# Changing a minibinder against the flagellar protein FlgN

The target was FlgN, a bacterial flagellar protein. Its site was a long, mostly helical surface of leucines and aromatic residues interspersed with charged and polar groups. The binder was a 65-residue minibinder with three helices.

Target sequence: MATRHQWLSQWIQESQRVLPLLTAYRDALVRRDLAALDTLHARLQPALQRLERLRSDMPQGADFAELGDTATLQAALQVARAIDEVLQSAYDIILNELDYTHALMAMLSRAAEREHYSPMHAPSAAPALMLNTEV

Starting binder: MSDYKERLRRAEKIVNDFEVIQDNTVETFLAAFTDDPEKPLKKHREKVKKPKRLRKRIEKLFKEL

Here is the predicted structure of the unmutated complex.
């Protein structure tokens, strides 16, 4: 009861702290800002450790809906929904990025194979148009 | 090639971070309620499979190197 309510309130607070960092992380993916991604990864680690500790300390065997505190339960739902929406958007962005990068690698591999099979070439002769400027 | 390998490694790191967030926020929320407290999160449950699909994709791409 009090312990369950206290745990849920702390979980909401920590999840609310993570939400803006996660949103910034997704925005950096959209911009392809590699430096921001590295910074956000580092900034996120302490928050993740706190969330993991909270998860391990979660009171067992209790349905938190039984607390009867509608405002706290709605806040928990709101932050969980917001995080889920950002995560799903971010997963789609990463998938699209992987597909683009894979296509680039495939093109580079094909170019390398042509280099293996092609003999060395001199550039072709200048166009005939430059030779006929007087007539 | 080295740019592609580094991009894959970064994607793996990002997916790892996102999976930890998902496990300790969304999944924890669902575990905290023995009954279904909210239909919208149930509808989003199918979406929680995306990080597993992404990890498999990344692993397959590493094997192709």
């Amino acid at each position: 009861m009090a312990t369950r309510h206290q745990w849920l309130s702390q979980w909401i607070q920590e999840s609310q702290r993570v939400l803006p960092l996660l949103t910034a992380y997704r925005d950096a993916l959209v911009r392809r800002d590699l430096a921001a991604l590295d910074t956000l990864h580092a900034r996120l680690q302490p928050a993740l450790q706190r969330l993991e500790r909270l998860r391990s300390d979660m009171p067992q065997g209790a349905d938190f809906a039984e607390l009867g505190d509608t405002a706290t339960l709605q806040a928990a739902l709101q932050v969980a929904r917001a995080i889920d929406e950002v995560l799903q958007s971010a997963y789609d962005i990463i998938l699209n990025e992987l597909d683009y990068t894979h296509a680039l690698m495939a093109m580079l591999s094909r170019a390398a194979e042509r280099e293996h099979y092609s003999p060395m070439h001199a550039p072709s002769a200048a166009p005939a148009l430059m030779l006929n400027t007087e007539v | 090639m080295s740019d592609y390998k580094e991009r894959l490694r970064r994607a793996e790191k990002i997916v790892n971070d996102f999976e930890v967030i998902q496990d300790n926020t969304v999944e924890t929320f669902l575990a905290a309620f023995t009954d279904d407290p909210e239909k919208p999160l149930k509808k989003h449950r199918e979406k929680v499979k995306k990080p597993k699909r992404l990890r498999k994709r990344i692993e397959k791409l590493f094997k192709e190197l």

All structures and binding outcomes here were computed predictions, not measurements. Every change was made in the binder, and each design was built on and compared with the best design so far.

## Design 1

Met1 to Gln with Val15 to Gly left predicted affinity level with the start. Gln1 only grazed target Met105, and Gly15, lacking a side chain, lost valine's contact with target Ile94. Neither contact appeared essential.

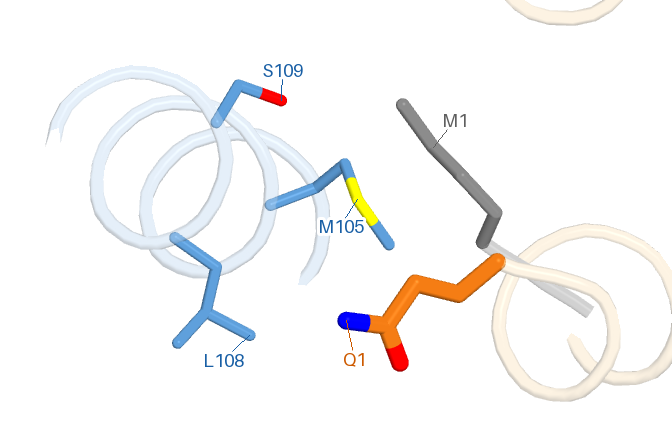
Met1 to Gln near target Met105 and Leu108, with the old side chain gray, the new one orange and target residues blue. These views use one predicted model apiece and draw its polar contacts as dashes; only those that persist from model to model count as bonds in the text.

## Design 2

The modelled binding of the Lys50 to Asn, Glu64 to His variant matched the start. These third-helix changes removed a salt bridge to target Asp92 and a hydrogen bond to target His102, suggesting that both were dispensable.

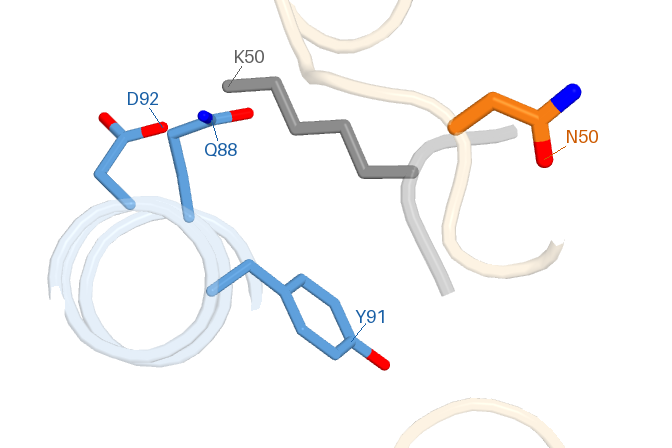
Lys50 to Asn near target Tyr91 and Asp92.

## Design 3

Incorporating Glu19 to Leu and Leu41 to Phe did not alter predicted affinity. Leu19 reached target Leu87, while Phe41 lost touch with target Leu77. The binder also shifted, so gains and losses may have cancelled.

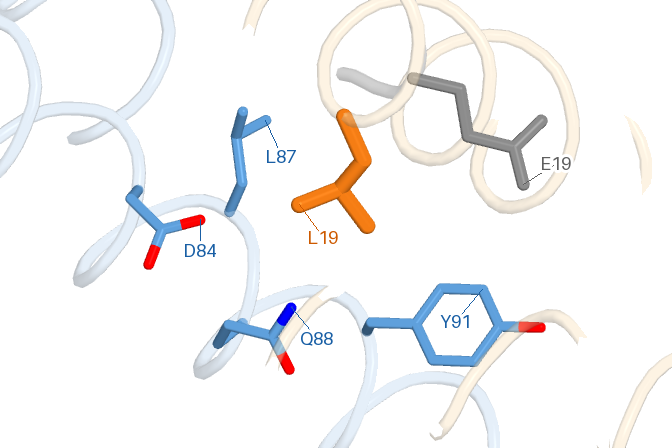
Glu19 to Leu near target Leu87 and Tyr91, with the old binder overlaid on the new pose.

## Design 4

With Phe18 to Leu and Phe29 to Leu, computed binding came out about equal to the start. Both leucines reached less far, but Leu18 still met target Leu87 and Tyr91, and Leu29 kept target Trp11, Ala76 and Leu77. Neither patch seemed to require a ring.

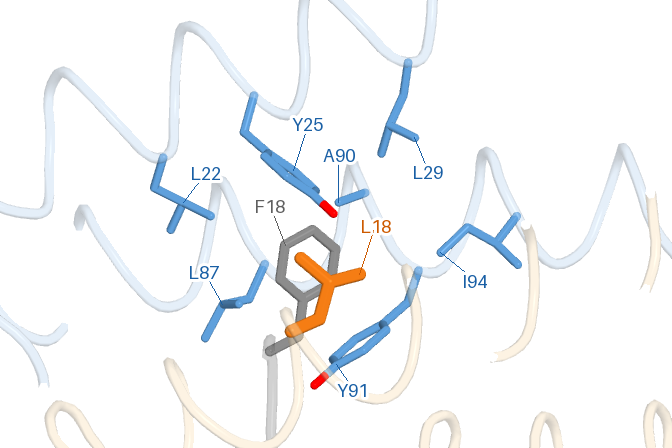
Phe18 to Leu among target Tyr25, Leu87 and Tyr91.

## Design 5

Asn24 to Glu with Asp35 to Phe gave a predicted loss of affinity. Phe35 replaced a possible repulsion from target Asp63 with packing against target Leu8, Phe64 and Leu73. However, Glu24 lost asparagine's backbone hydrogen bond with target Trp11 and the binder shifted, which may have outweighed that gain.

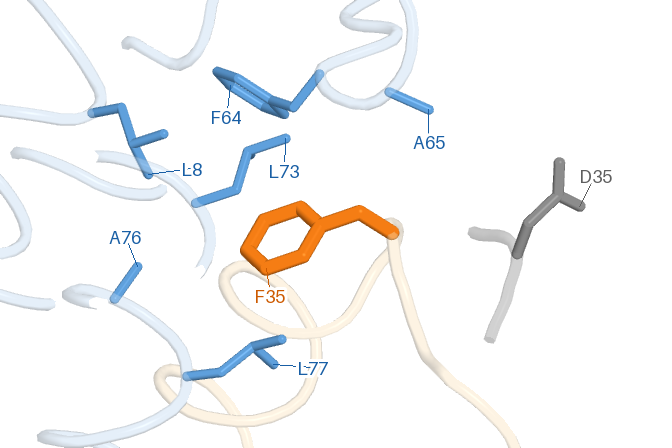
Asp35 to Phe near target Leu8, Phe64 and Leu73, with the old binder overlaid on the new pose.

## Design 6

The Lys13 to Arg, Gln22 to Phe variant paralleled the start in modelled binding. Arg13 added a salt bridge to target Asp38. Phe22 still leaned on target Leu87 but could not hydrogen-bond to target Tyr91, so the trade may have been even.

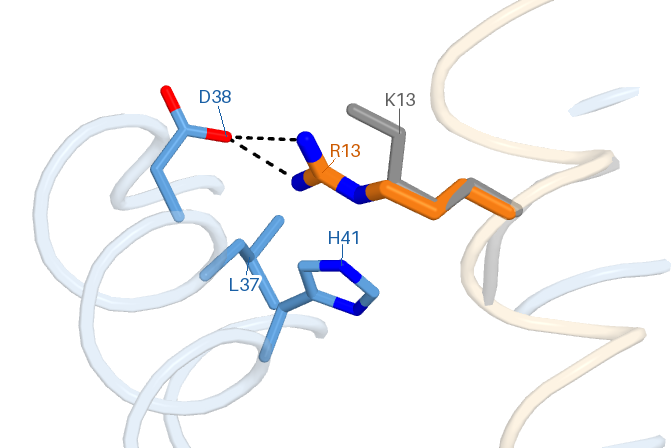
Lys13 to Arg near target Asp38 and His41.

## Design 7

Introducing Glu38 to Asp and Leu61 to Ala left predicted affinity unchanged. The shorter side chains no longer reached target Leu77 and His102, respectively, suggesting that those contacts contributed little. The starting binder remained the best design so far.

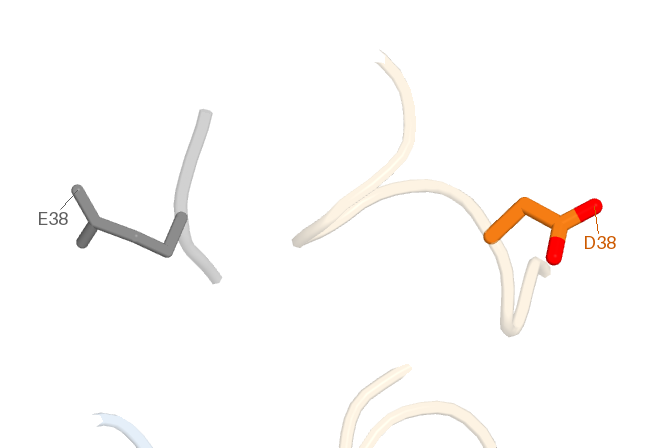
Glu38 to Asp, with the old binder overlaid on the new pose and no target residue close enough to draw.

## Design 8

With Arg10 to Ile and Phe29 to Leu, computed binding came out stronger, and both changes were carried forward. Ile10, in the first helix, kept the contacts with target Leu34 and Leu37, while binder Lys13 took over the salt bridge to target Asp38. Leu29, in the second helix, gave up target Ala80 and gained target Trp7. A nonpolar residue plausibly suited the leucine pair better than arginine, although neither change was tested alone.

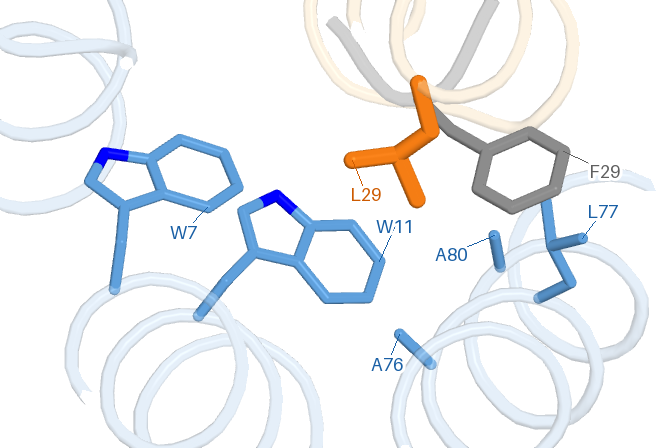
Phe29 to Leu among target Trp7, Trp11, Ala76 and Leu77.

## Design 9

Asp23 to His with Leu54 to Val lowered predicted affinity relative to design 8. His23 only brushed target Arg55, as aspartate had, and Val54 kept target Tyr91, Ile94 and Leu95. These contacts did not explain the loss, though removing a negative charge near Arg55 might have mattered.

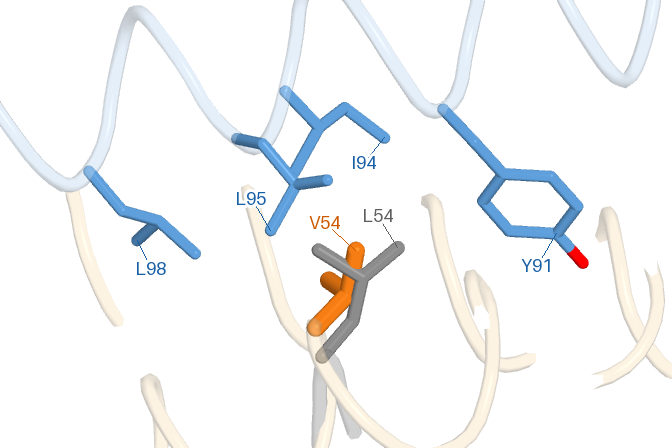
Leu54 to Val near target Tyr91, Ile94 and Leu95.

## Design 10

The Glu6 to Asp, Leu30 to Phe variant fell far below design 8 in modelled binding. Asp6 lost a faint contact with target Leu34, and Phe30 scarcely met target Leu77, where leucine had packed. The ring may have fitted poorly, but these small differences hardly explained so large a drop.

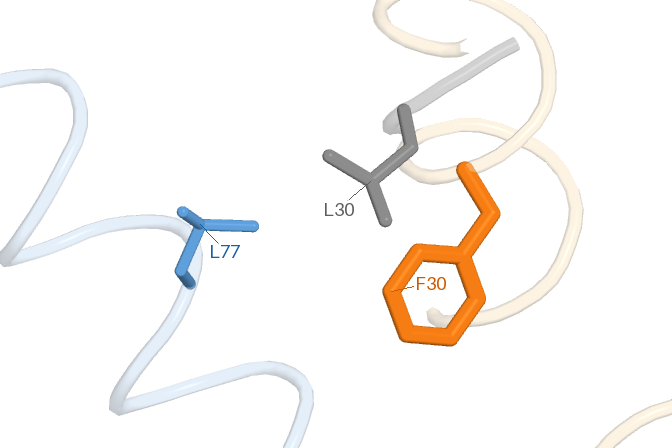
Leu30 to Phe near target Leu77.

## Design 11

Incorporating Val20 to Ile and Asp23 to Tyr reduced predicted affinity. Ile20 kept target Leu48 and Glu52, and Tyr23 added packing and hydrogen bonds with target Arg55. Elsewhere, binder Ile10 lost target Leu37. Local gains did not guarantee a better design, and as in design 9, the missing negative charge may have mattered.

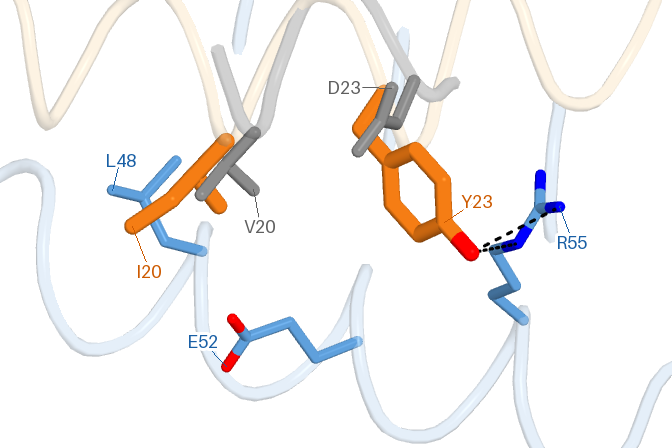
Val20 to Ile and Asp23 to Tyr near target Leu48, Glu52 and Arg55.

## Design 12

With Ile10 to Gln and Leu61 to Val, computed binding came out far weaker than for design 8. Polar Gln10 lost target Leu37 and hardly reached target Leu34, Val61 lost target Leu98, and the binder shifted. Since design 7 had tolerated alanine at 61, position 10 was the likelier cause.

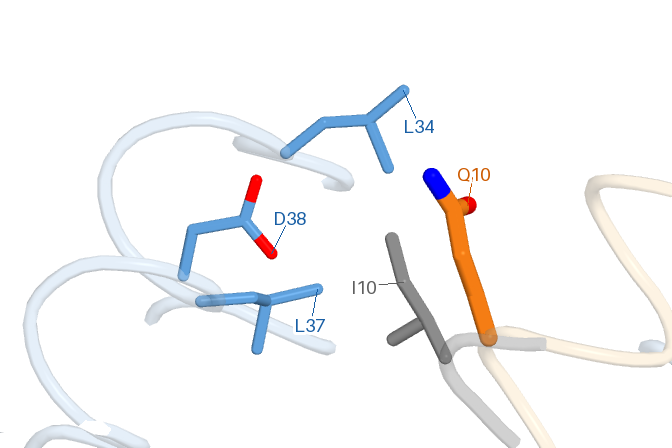
Ile10 to Gln near target Leu34, Leu37 and Asp38.

## Design 13

Lys5 to Arg with Phe33 to Tyr produced a predicted loss. Position 5 made no lasting target contact either way. Phe33 had nestled among target Arg4, Trp7, Leu8, Phe64 and Leu73, but Tyr33 kept only Phe64. Its hydroxyl was probably ill suited to this largely nonpolar pocket.

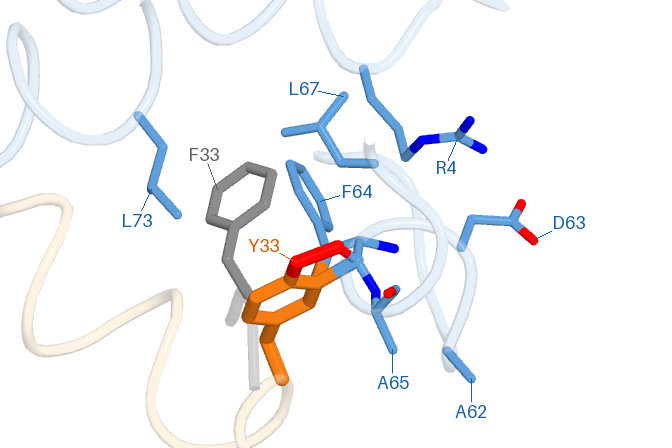
Phe33 to Tyr near target Arg4, Phe64 and Leu73.

## Design 14

The Glu6 to Arg, Ala11 to Leu variant outperformed design 8 in modelled binding and became the best design so far. Arg6 rested against target Leu34, and Leu11 packed against target Glu97 and Leu98, where alanine had barely reached. Binder Arg7 also gained a salt bridge to Glu97. Either longer side chain may have helped by filling space along the first helix.

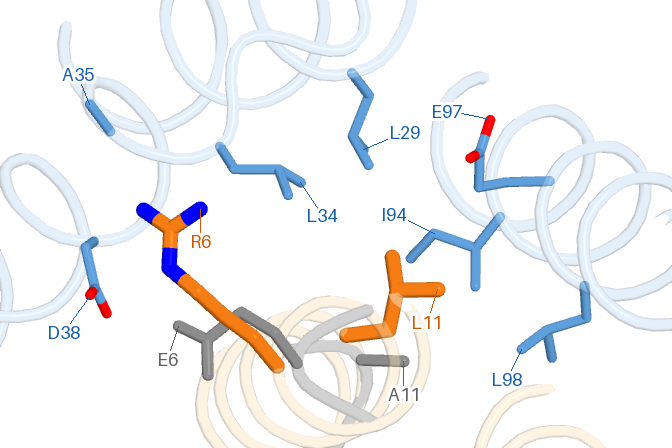
Ala11 to Leu and Glu6 to Arg near target Leu34, Glu97 and Leu98.

## Design 15

Introducing Leu30 to Ala and Leu54 to Val did not alter predicted affinity relative to design 14. Ala30 lost target Leu77, and Val54 lost target Tyr91 while keeping Ile94 and Leu95. This tolerance pointed toward His23 as the problem in design 9, and suggested that lost packing at position 30 could not alone explain design 10.

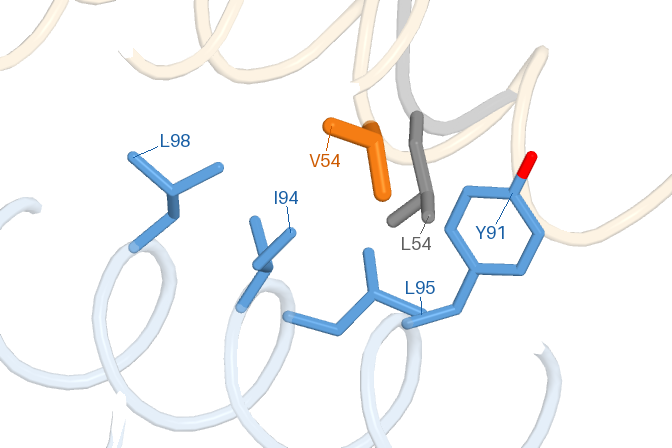
Leu54 to Val beside target Tyr91, Ile94 and Leu95.

## Design 16

With Met1 to Val and Phe33 to Trp, computed binding came out weaker than for design 14. Val1 lost only a glancing contact with target Leu108. Trp33 exchanged the pocket of target Trp7, Leu8, Phe64 and Leu73 for Leu77 alone. Like tyrosine, it was perhaps too large to sit as phenylalanine had.

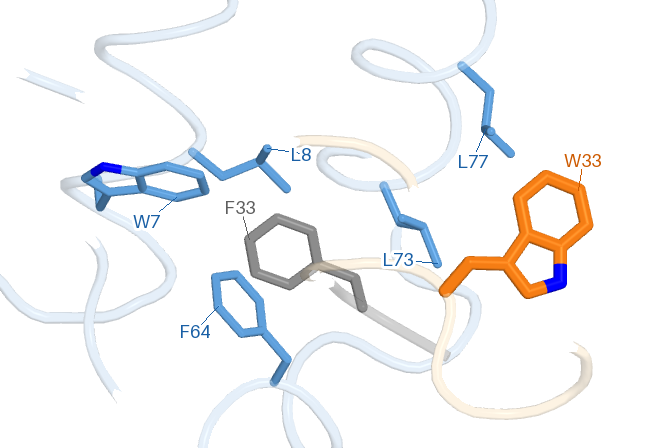
Phe33 to Trp near target Trp7, Leu8, Phe64, Leu73 and Leu77.

## Design 17

Gln22 to His with Glu64 to Pro caused a large predicted loss. His22 kept hydrogen bonds to target Asp84 and Tyr91 but not Gln88, and Pro64 lost the bond to target His102. Both positions had tolerated other residues earlier, so proline's disruption of the helix end was a plausible but unproven cause.

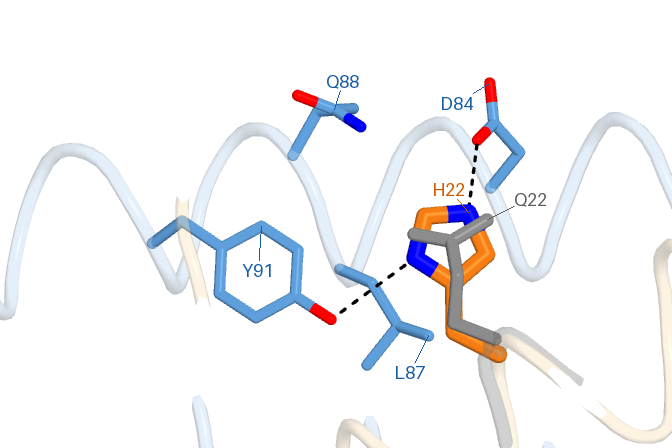
Gln22 to His near target Asp84, Gln88 and Tyr91.

## Design 18

The Lys50 to Tyr, Arg57 to Val variant badly underperformed design 14 in modelled binding. Tyr50 turned the salt bridge to target Asp92 into a hydrogen bond. Val57 kept target Leu98 but lost the salt bridge to Asp99 and the hydrogen bond to His102. Design 2 had managed without Lys50, so losing Arg57, or both charges together, probably hurt.

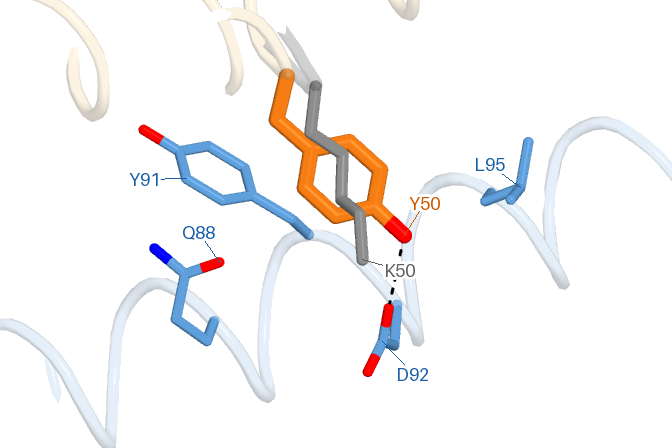
Lys50 to Tyr near target Tyr91 and Asp92.

## Design 19

Incorporating Arg7 to Lys and Phe18 to Leu boosted predicted affinity over design 14, and both changes were kept. Lys7 preserved the salt bridge to target Glu97 and added a hydrogen bond to target Thr101, though it still lay near positively charged target Arg32. Leu18 retained only target Leu87 and Tyr91. Design 4 had included Leu18 without a gain, so the benefit may have come from Lys7 or from the combination with other retained changes.

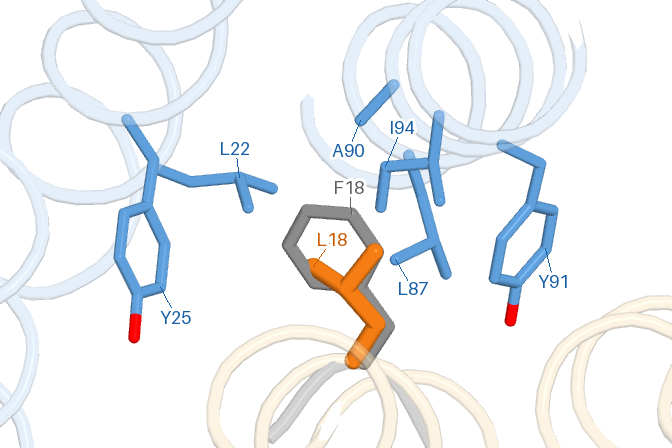
Phe18 to Leu near target Tyr25, Leu87 and Tyr91.

## The best design and what the target wanted

Design 19 was the best overall, with a confidently modelled interface and far stronger predicted binding than the start. It carried Glu6 to Arg, Arg7 to Lys, Arg10 to Ile, Ala11 to Leu, Phe18 to Leu and Phe29 to Leu.

Final binder: MSDYKRKLRILEKIVNDLEVIQDNTVETLLAAFTDDPEKPLKKHREKVKKPKRLRKRIEKLFKEL

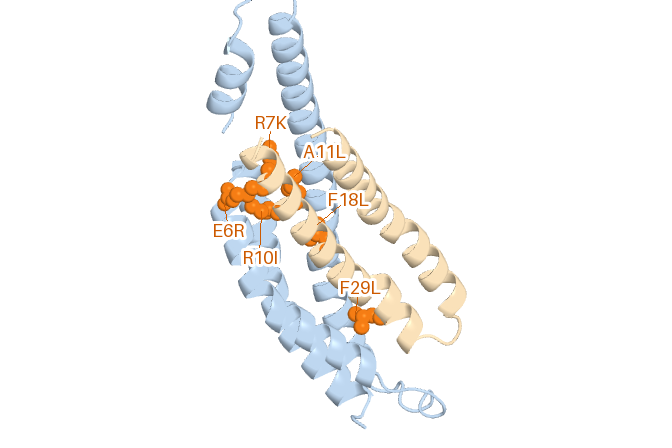
The final complex, with the target pale blue, the binder pale orange and side chains that differ from the start as orange spheres.

Because changes came in pairs, individual preferences remained inferences. The predictions favored aliphatic side chains along the binder's first helix: Ile10 against target Leu34 and Leu37, Leu11 against target Leu98, and Leu18 against target Leu87 and Tyr91. Binder Ile14 and Ile21 extended this stripe, and binder Asp17 hydrogen-bonded to target Tyr25, His41 and Gln45, though these three were never varied. In the second helix, leucine suited position 29 beside target Trp7 and Trp11, and phenylalanine suited the pocket at 33.

Around this packing, the predictions favored positive binder residues facing target acids: Lys7 at Glu97, Lys13 at Asp38 and Arg57 at Asp99. They also favored keeping binder Asp23 near target Arg55 and binder Asn24 near target Trp11. Designs fared worse with glutamine at binder position 10, rings at 23 or 30, larger rings at 33, glutamate at 24, valine at 57 or proline at 64, making these the choices to avoid.